Scientist: The target is nicotinate-nucleotide adenylyltransferase from Ulvibacterium marinum, or possibly one domain of it: MVSFGFAQNSNADLDFYKYRELDISGSNHKYLYEVQDVVTPRRVKYLENGVTNWNVLASKEFVGRKDETFKVTFKLKDGNIYALYGSNGSIVSAIERFSNFAMPKSVGNDIIKQYPDWNIVKNRYSILYHHGDGTKRRFKVLIQKGDRKKWLKIDSSGKIA

The starting design is a minibinder of 79 residues: DDFFPEEKLEVSQDFAGLRFELDIYPTDDGVIIAIKVYKNGKLVAALMMPIKFSEDDFDFLFKKTPKLMFELARKYFRQ

This is the structural model for those sequences.
Amino acid sequence: MVSFGFAQNSNADLDFYKYRELDISGSNHKYLYEVQDVVTPRRVKYLENGVTNWNVLASKEFVGRKDETFKVTFKLKDGNIYALYGSNGSIVSAIERFSNFAMPKSVGNDIIKQYPDWNIVKNRYSILYHHGDGTKRRFKVLIQKGDRKKWLKIDSSGKIA
Amino acid sequence: DDFFPEEKLEVSQDFAGLRFELDIYPTDDGVIIAIKVYKNGKLVAALMMPIKFSEDDFDFLFKKTPKLMFELARKYFRQ
Repeated sequence: MVSFGFAQNSNADLDFYKYRELDISGSNHKYLYEVQDVVTPRRVKYLENGVTNWNVLASKEFVGRKDETFKVTFKLKDGNIYALYGSNGSIVSAIERFSNFAMPKSVGNDIIKQYPDWNIVKNRYSILYHHGDGTKRRFKVLIQKGDRKKWLKIDSSGKIA
Repeated sequence: DDFFPEEKLEVSQDFAGLRFELDIYPTDDGVIIAIKVYKNGKLVAALMMPIKFSEDDFDFLFKKTPKLMFELARKYFRQ
């Protein structure tokens, strides 16, 4: 059987029922500091902020039996973040895959400066994050001039490597 | 600058034998949240809620939406 609920309006309605206020800012800010830098595209940052703020715990009564992990998938048109949260709501790992997104202007300008007769065709941005093990980042841009194609690797400072 | 998604955001999560599927649709001054709860592949609960907010409400949305999801599904956890 399907139950339908239709709630009208405002944040006040969300505040009424016995919600525990949860403070997840401390532990999940480590994820955010690790994955975001000057080359992180705006839409990727947007989704990463959401992942950081996603409160996977409803109540200790529902999750108090064992060390359970929670897989949460966040998807946009440009790509996704696949996040694994631990039983305390902290992010254990995340895989981020994005393609053909709008790049930061500094990255695009550097490419045009070094390859002025080439066209930017596509891009790929990925992150593998593990708490305690660091972050592996890959940023690649495909450029093309006629029949010639070349993949450019972009480093963490936004420069062609 | 803009913390709202410019297109539909899809979130999915499994918990306690339930699957939660969430769509967040942007509107001019907020979002529409659509939550669906499945048990054993069958839709057992759903909620659609328009929310109007200022910029400060975006972080509130992500902090509060999981709790709303779990309240919608509360009776199905105990079984």

Where do they meet?

Colleague: The binder's first strand pairs with the target strand around Thr73 and Lys75, and its fourth pairs with the target's N-terminal segment. Its helix lies across the target's Tyr46, Trp54 and Phe62, while its opening loop approaches the target's Arg43. All structures and binding effects here are computed, not measured, and may be mistaken.

Scientist: The first trial puts phenylalanine in place of Gln13, on the binder's first strand. What happens?

Colleague: Predicted binding is improved. Glutamine hydrogen-bonds to the target's Trp54 and rests against Val72. Phenylalanine gives up that bond but lies against the target's Trp54, Phe70 and Val72, so this greasy patch seems to prefer a ring to an amide. Some fourth-strand pairing is lost, but this becomes the running best.

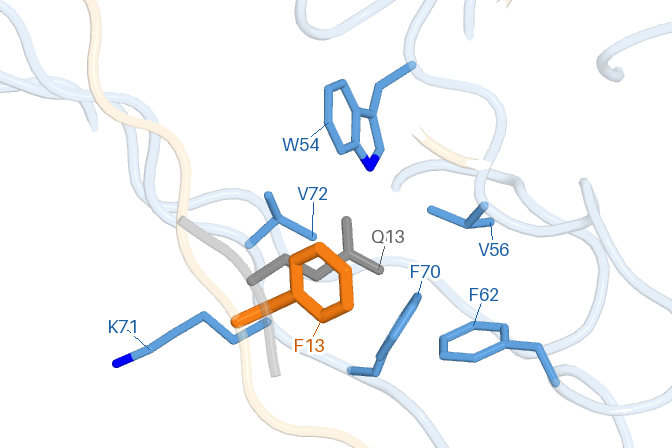
Phenylalanine in place of Gln13 near the target's Trp54, Phe70 and Val72, with the old side chain gray, the new one orange and target residues blue. In every panel, a dashed line is a polar contact in that particular model; the text goes by what most predictions agree on, which may be fewer bonds.

Scientist: What about glycine in place of Phe15 on that strand, with glutamine in place of Pro66 in the helix?

Colleague: That ranks worse. The binder's Phe15 nestles against the target's Phe62 and Phe70, which glycine only grazes. Glutamine keeps proline's contact with the target's Trp54 and hydrogen-bonds to the Asn55 backbone, but the binder moves, and its Val11 and Leu22 leave Trp54. Either replacement could be responsible, and neither stays.

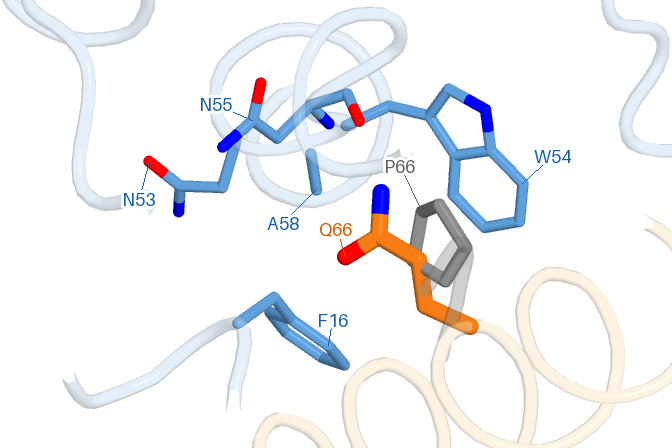
Glutamine in place of Pro66, near the target's Trp54 and Asn55.

Scientist: And lysine in place of Leu9 on the first strand, with serine in place of Asp59 in the helix?

Colleague: Predicted affinity decreases sharply, and the variant has no reliable placement on the target. Leu9 sits against the target's Leu47 and Leu76, whereas Asp59 only brushes Asn49 and Asn53. A charge between leucines is the likelier problem, though the pair cannot establish that.

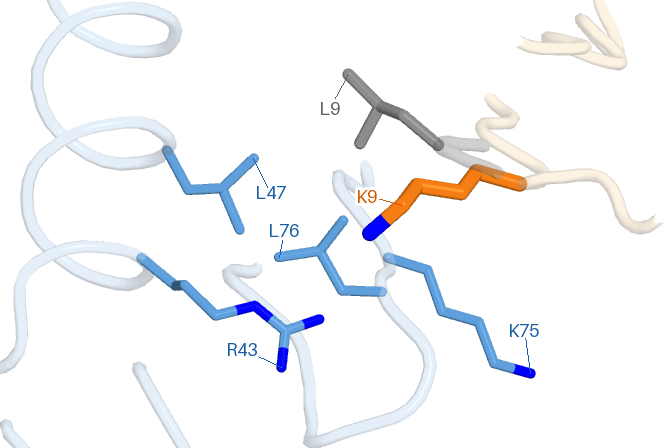
Lysine in place of Leu9, laid onto the earlier design's pose near the target's Leu47 and Leu76.

Scientist: How does the helix take asparagine in place of Leu61 and glycine in place of Phe70?

Colleague: The pair is expected to hurt. The binder's Phe70 meets the target's Ser59 and Phe62, which glycine hardly reaches. Neither residue at 61 holds a target contact. The binder repositions, and its Leu22 and Met69 leave the target's Trp54. Lost bulk or a less stable helix could explain it.

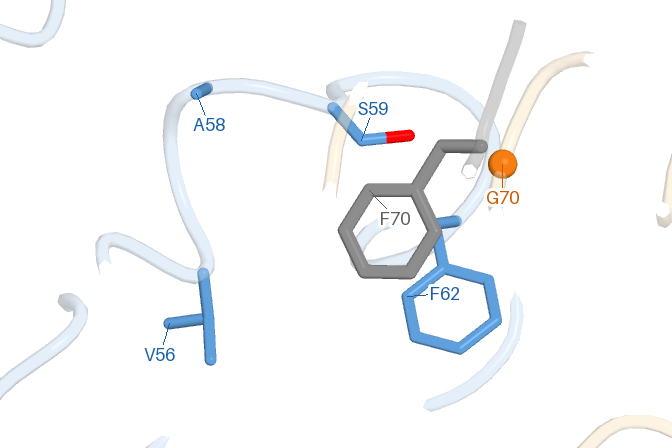
Glycine in place of Phe70, near the target's Ser59 and Phe62.

Scientist: Suppose we take aspartate in place of Glu7 in the opening loop, and tyrosine in place of Met69 in the helix?

Colleague: Predicted binding is reduced. Aspartate keeps the salt bridge to the target's Arg43 and touches Lys77, but loses glutamate's contact with Leu76 and its hydrogen bond to the Lys77 backbone. Tyrosine only skims the target's Trp54, where methionine fits closely, and the binder shifts. Reach may matter at one position and flexibility at the other.

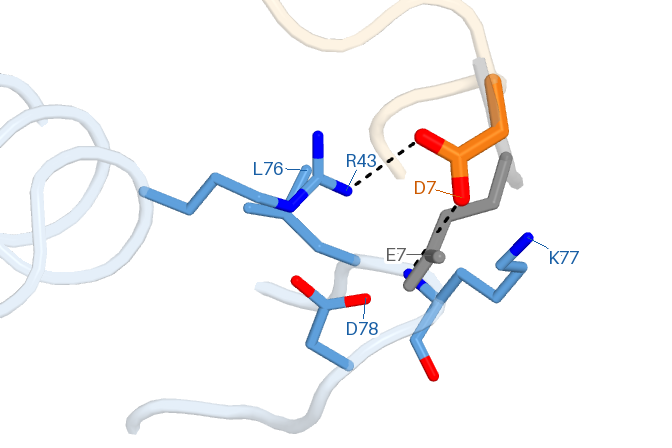
Aspartate in place of Glu7, near the target's Arg43, Leu76 and Lys77.

Scientist: What comes of arginine in place of Val11 on the first strand and serine in place of Ile51 on the fourth?

Colleague: It ranks far worse, with no convincing bound arrangement. Val11 tucks against the target's Trp54 and Phe74, probably a poor home for a long, charged side chain. Ile51 has no lasting target contact, but serine there might weaken the binder's own fold.

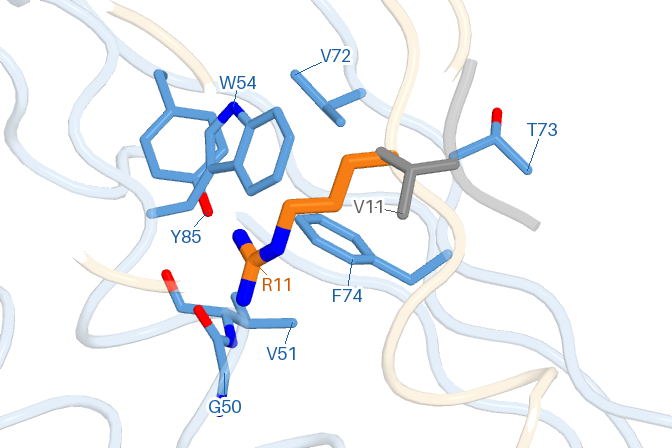
Arginine in place of Val11, laid onto the earlier design's pose near the target's Trp54 and Phe74.

Scientist: And methionine in place of Leu47, alone, on the fourth strand?

Colleague: Predicted binding is essentially unchanged. In the running best, leucine just grazes the target's Ser3, and methionine finds no consistent partner, so little seems to be at stake. Leucine stays.

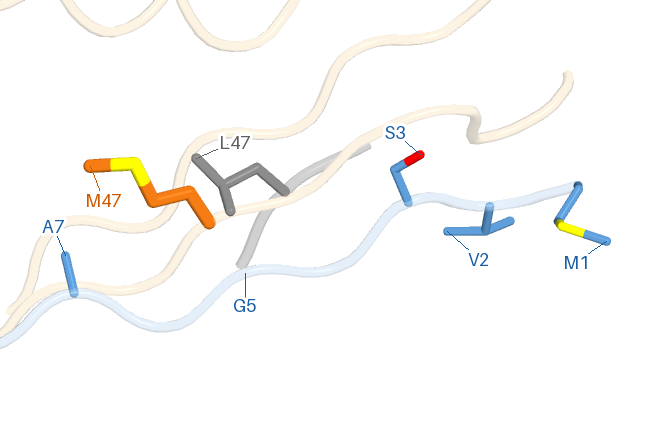
Methionine in place of Leu47, near the target's Ser3.

Scientist: What about isoleucine in place of Leu9, with arginine in place of Ala16 in the loop after the first strand?

Colleague: Predicted affinity increases. Isoleucine remains hydrophobic, meeting the target's Tyr46 instead of Leu47 and Leu76. Where alanine has no regular partner, arginine forms a salt bridge with the target's Glu68, although it also lies against the like-charged Arg65. The binder's Val44 and Ala46 regain backbone bonds to the target's N-terminal segment. The credit cannot be divided, and both replacements join the running best.

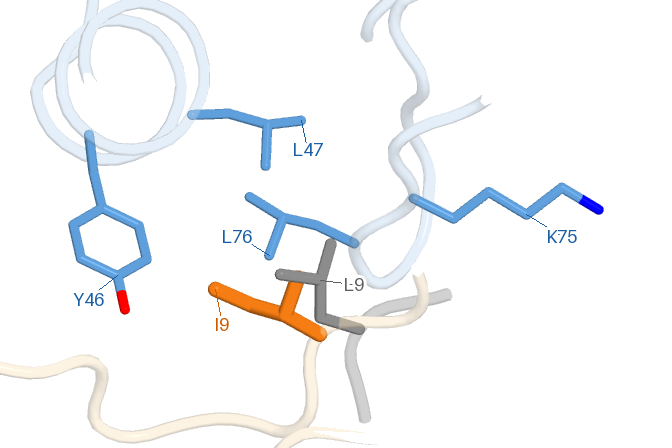
Isoleucine in place of Leu9, near the target's Tyr46, Leu47 and Leu76.

Scientist: How does asparagine in place of Leu43, on the fourth strand, fare?

Colleague: It ranks about the same. Leucine's contact with the target's Val2 disappears, as do backbone bonds to Ser3, while the binder resettles and its Phe13 reaches the target's Phe62. That suggests this edge contact is dispensable, but the running best keeps leucine.

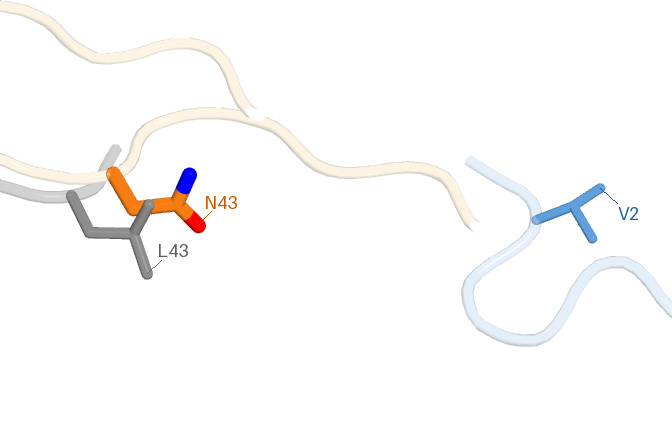
Asparagine in place of Leu43, near the target's Val2.

Scientist: And alanine in place of Ser12 on the first strand, with tyrosine in place of Lys64 in the helix?

Colleague: No real change in binding is predicted. Position 12 bonds to the target's Thr73 through its backbone, which alanine does equally well. Tyrosine settles against the target's Phe16 and Tyr19, where lysine only brushes Tyr19, but fourth-strand contacts fall away. These may offset each other, and the pair is not kept.

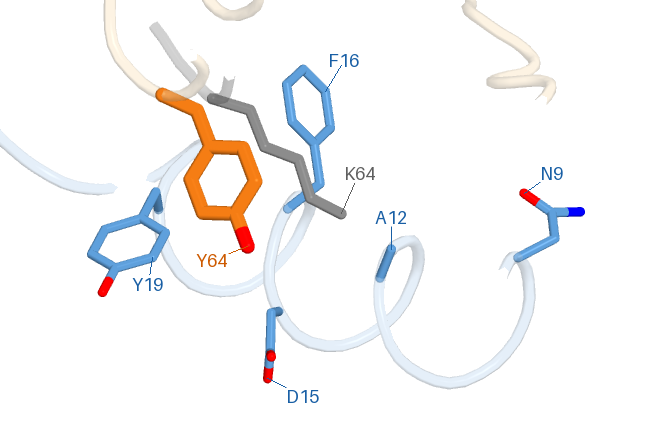
Tyrosine in place of Lys64, near the target's Phe16 and Tyr19.

Scientist: What does the prediction make of phenylalanine in place of Arg16, with isoleucine in place of Pro66?

Colleague: That is expected to hurt badly, leaving no trustworthy model of the complex. Phenylalanine cannot form arginine's salt bridge with the target's Glu68, and the proline being removed rests against the target's Trp54 and Asn55. This trial alone cannot say which matters more.

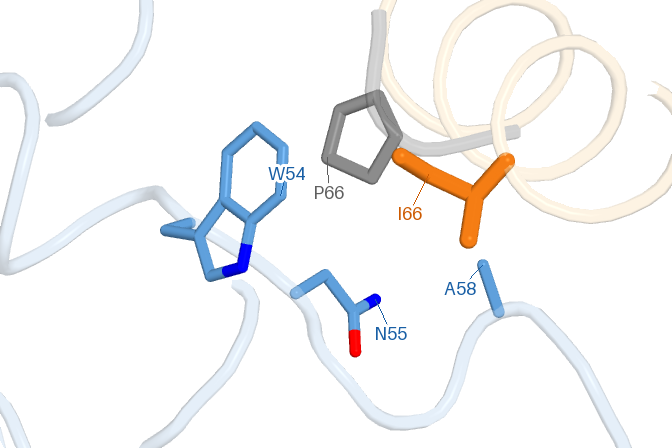
Isoleucine in place of Pro66, near the target's Trp54 and Asn55.

Scientist: Take glutamate in place of Asp1, at the binder's tip, and glycine in place of Phe60, in the helix.

Colleague: Predicted affinity holds about level. Aspartate's salt bridge to the target's Arg42 fades to a glancing contact, and glycine loses phenylalanine's faint touch on Tyr17. Neither contact appears essential, and the running best stands.

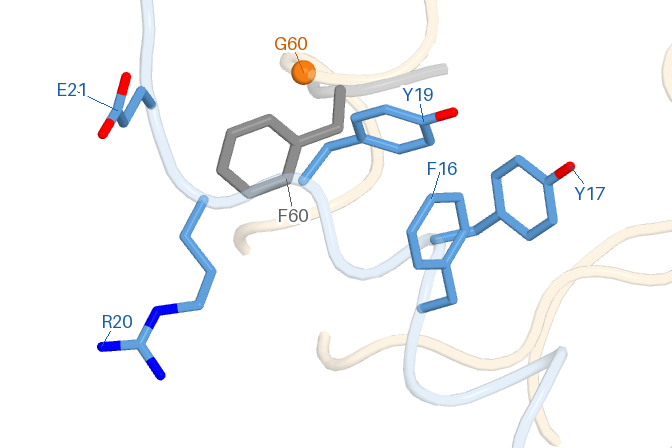
Glycine in place of Phe60, near the target's Tyr17.

Scientist: And isoleucine in place of Pro5, in the opening loop?

Colleague: The ranking hardly moves. Proline leans on the target's Tyr46 and isoleucine does not, while the binder's Thr65 picks up the target's Trp54. The proline contact seems to contribute little, though it stays.

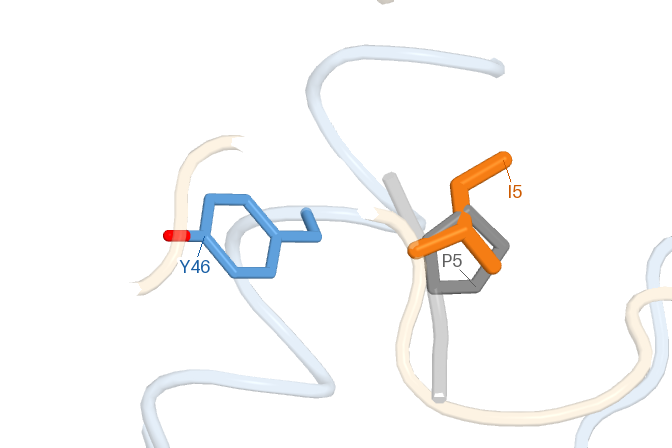
Isoleucine in place of Pro5, near the target's Tyr46.

Scientist: What about aspartate in place of Glu10 on the first strand, with leucine in place of Phe60?

Colleague: Again, predicted binding is about unchanged. The backbone bond from position 10 to the target's Lys75 survives. Leucine reaches the target's Phe16 and Tyr19, more than phenylalanine manages, but some fourth-strand contacts go. With glycine also tolerated, position 60 looks permissive. Neither replacement is carried forward.

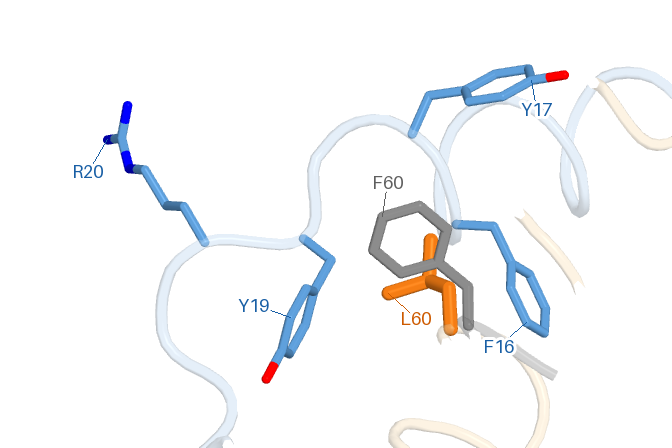
Leucine in place of Phe60, near the target's Phe16 and Tyr19.

Scientist: How about leucine in place of Asp1 and glutamine in place of Phe4, both in the opening loop?

Colleague: Together they are expected to help. Leucine lies along the target's Lys45, and the binder's Asp2 takes over the salt bridge to Arg42. Glutamine, like phenylalanine, only skims the target's Tyr46. In the helix, the binder's Phe58 gains the target's Asn49, and the binder's Phe62 gains Tyr46. The loop may be seating better, though neither replacement is tested alone. Both enter the running best.

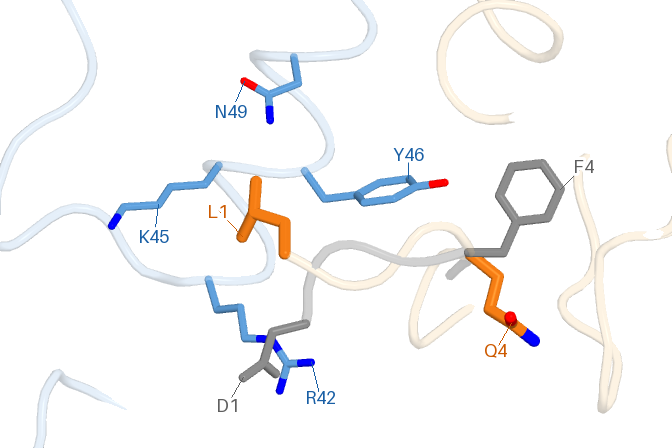
Leucine in place of Asp1 and glutamine in place of Phe4, near the target's Arg42, Lys45 and Tyr46.

Scientist: And isoleucine in place of Pro66, by itself?

Colleague: It ranks worse. Isoleucine keeps proline's contacts with the target's Trp54 and Asn55 and adds Val56, yet the binder's Phe3 and Phe62 lose Tyr46, and its Phe58 loses Asn49. Every variant lacking this proline ranks lower, so it may shape the helix in a way that extra contact cannot replace. It stays.

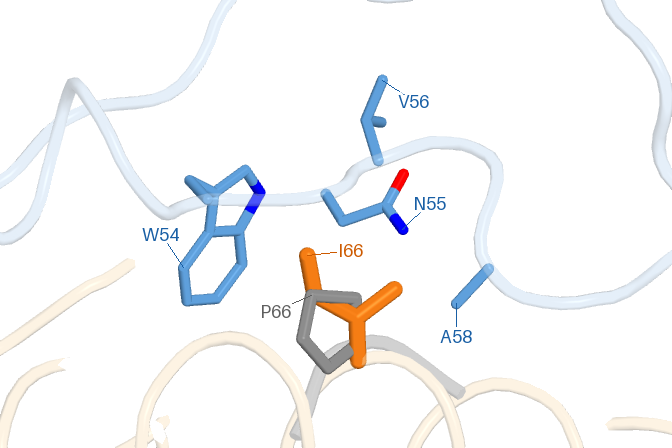
Isoleucine in place of Pro66, near the target's Trp54, Asn55 and Val56.

Scientist: Which design is best overall?

Colleague: The one carrying Leu1, Gln4, Ile9, Phe13 and Arg16. It ranks far better than the start, with a confidently predicted interface: LDFQPEEKIEVSFDFRGLRFELDIYPTDDGVIIAIKVYKNGKLVAALMMPIKFSEDDFDFLFKKTPKLMFELARKYFRQ

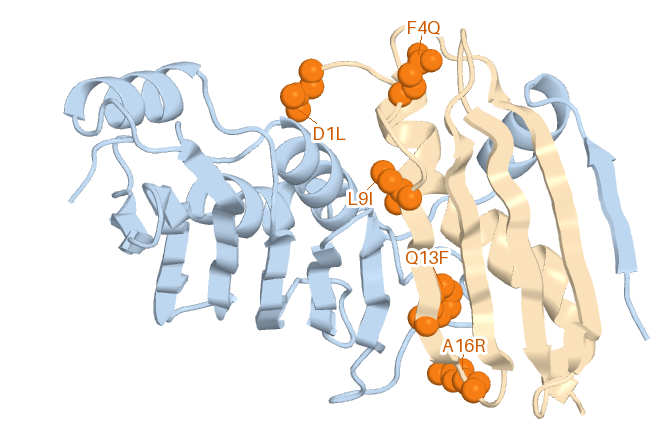
The final complex, with the target pale blue, the binder pale orange and side chains that differ from the start as orange spheres.

Scientist: So what does this target want from a binder?

Colleague: The predictions favor a backbone-paired strand with a hydrophobic face toward the target's Tyr46, Trp54, Val72 and Phe74. On the binder, that means an aliphatic residue at 9, valine at 11 and phenylalanine at 13, the only gain traced to a single replacement. They favor keeping the binder's Pro66 and Met69 beside the target's Trp54, and the binder's Phe15 and Phe70 against the target's Phe62.

At the rim, they favor acidic side chains facing the target's Arg42 and Arg43, and arginine at binder position 16 facing Glu68. Binder positions 5, 10, 12, 43, 47, 60 and 64 appear more forgiving. They disfavor replacing Pro66 and, on the weaker evidence of paired replacements, putting charges at 9 or 11 or stripping the rings from 15 or 70.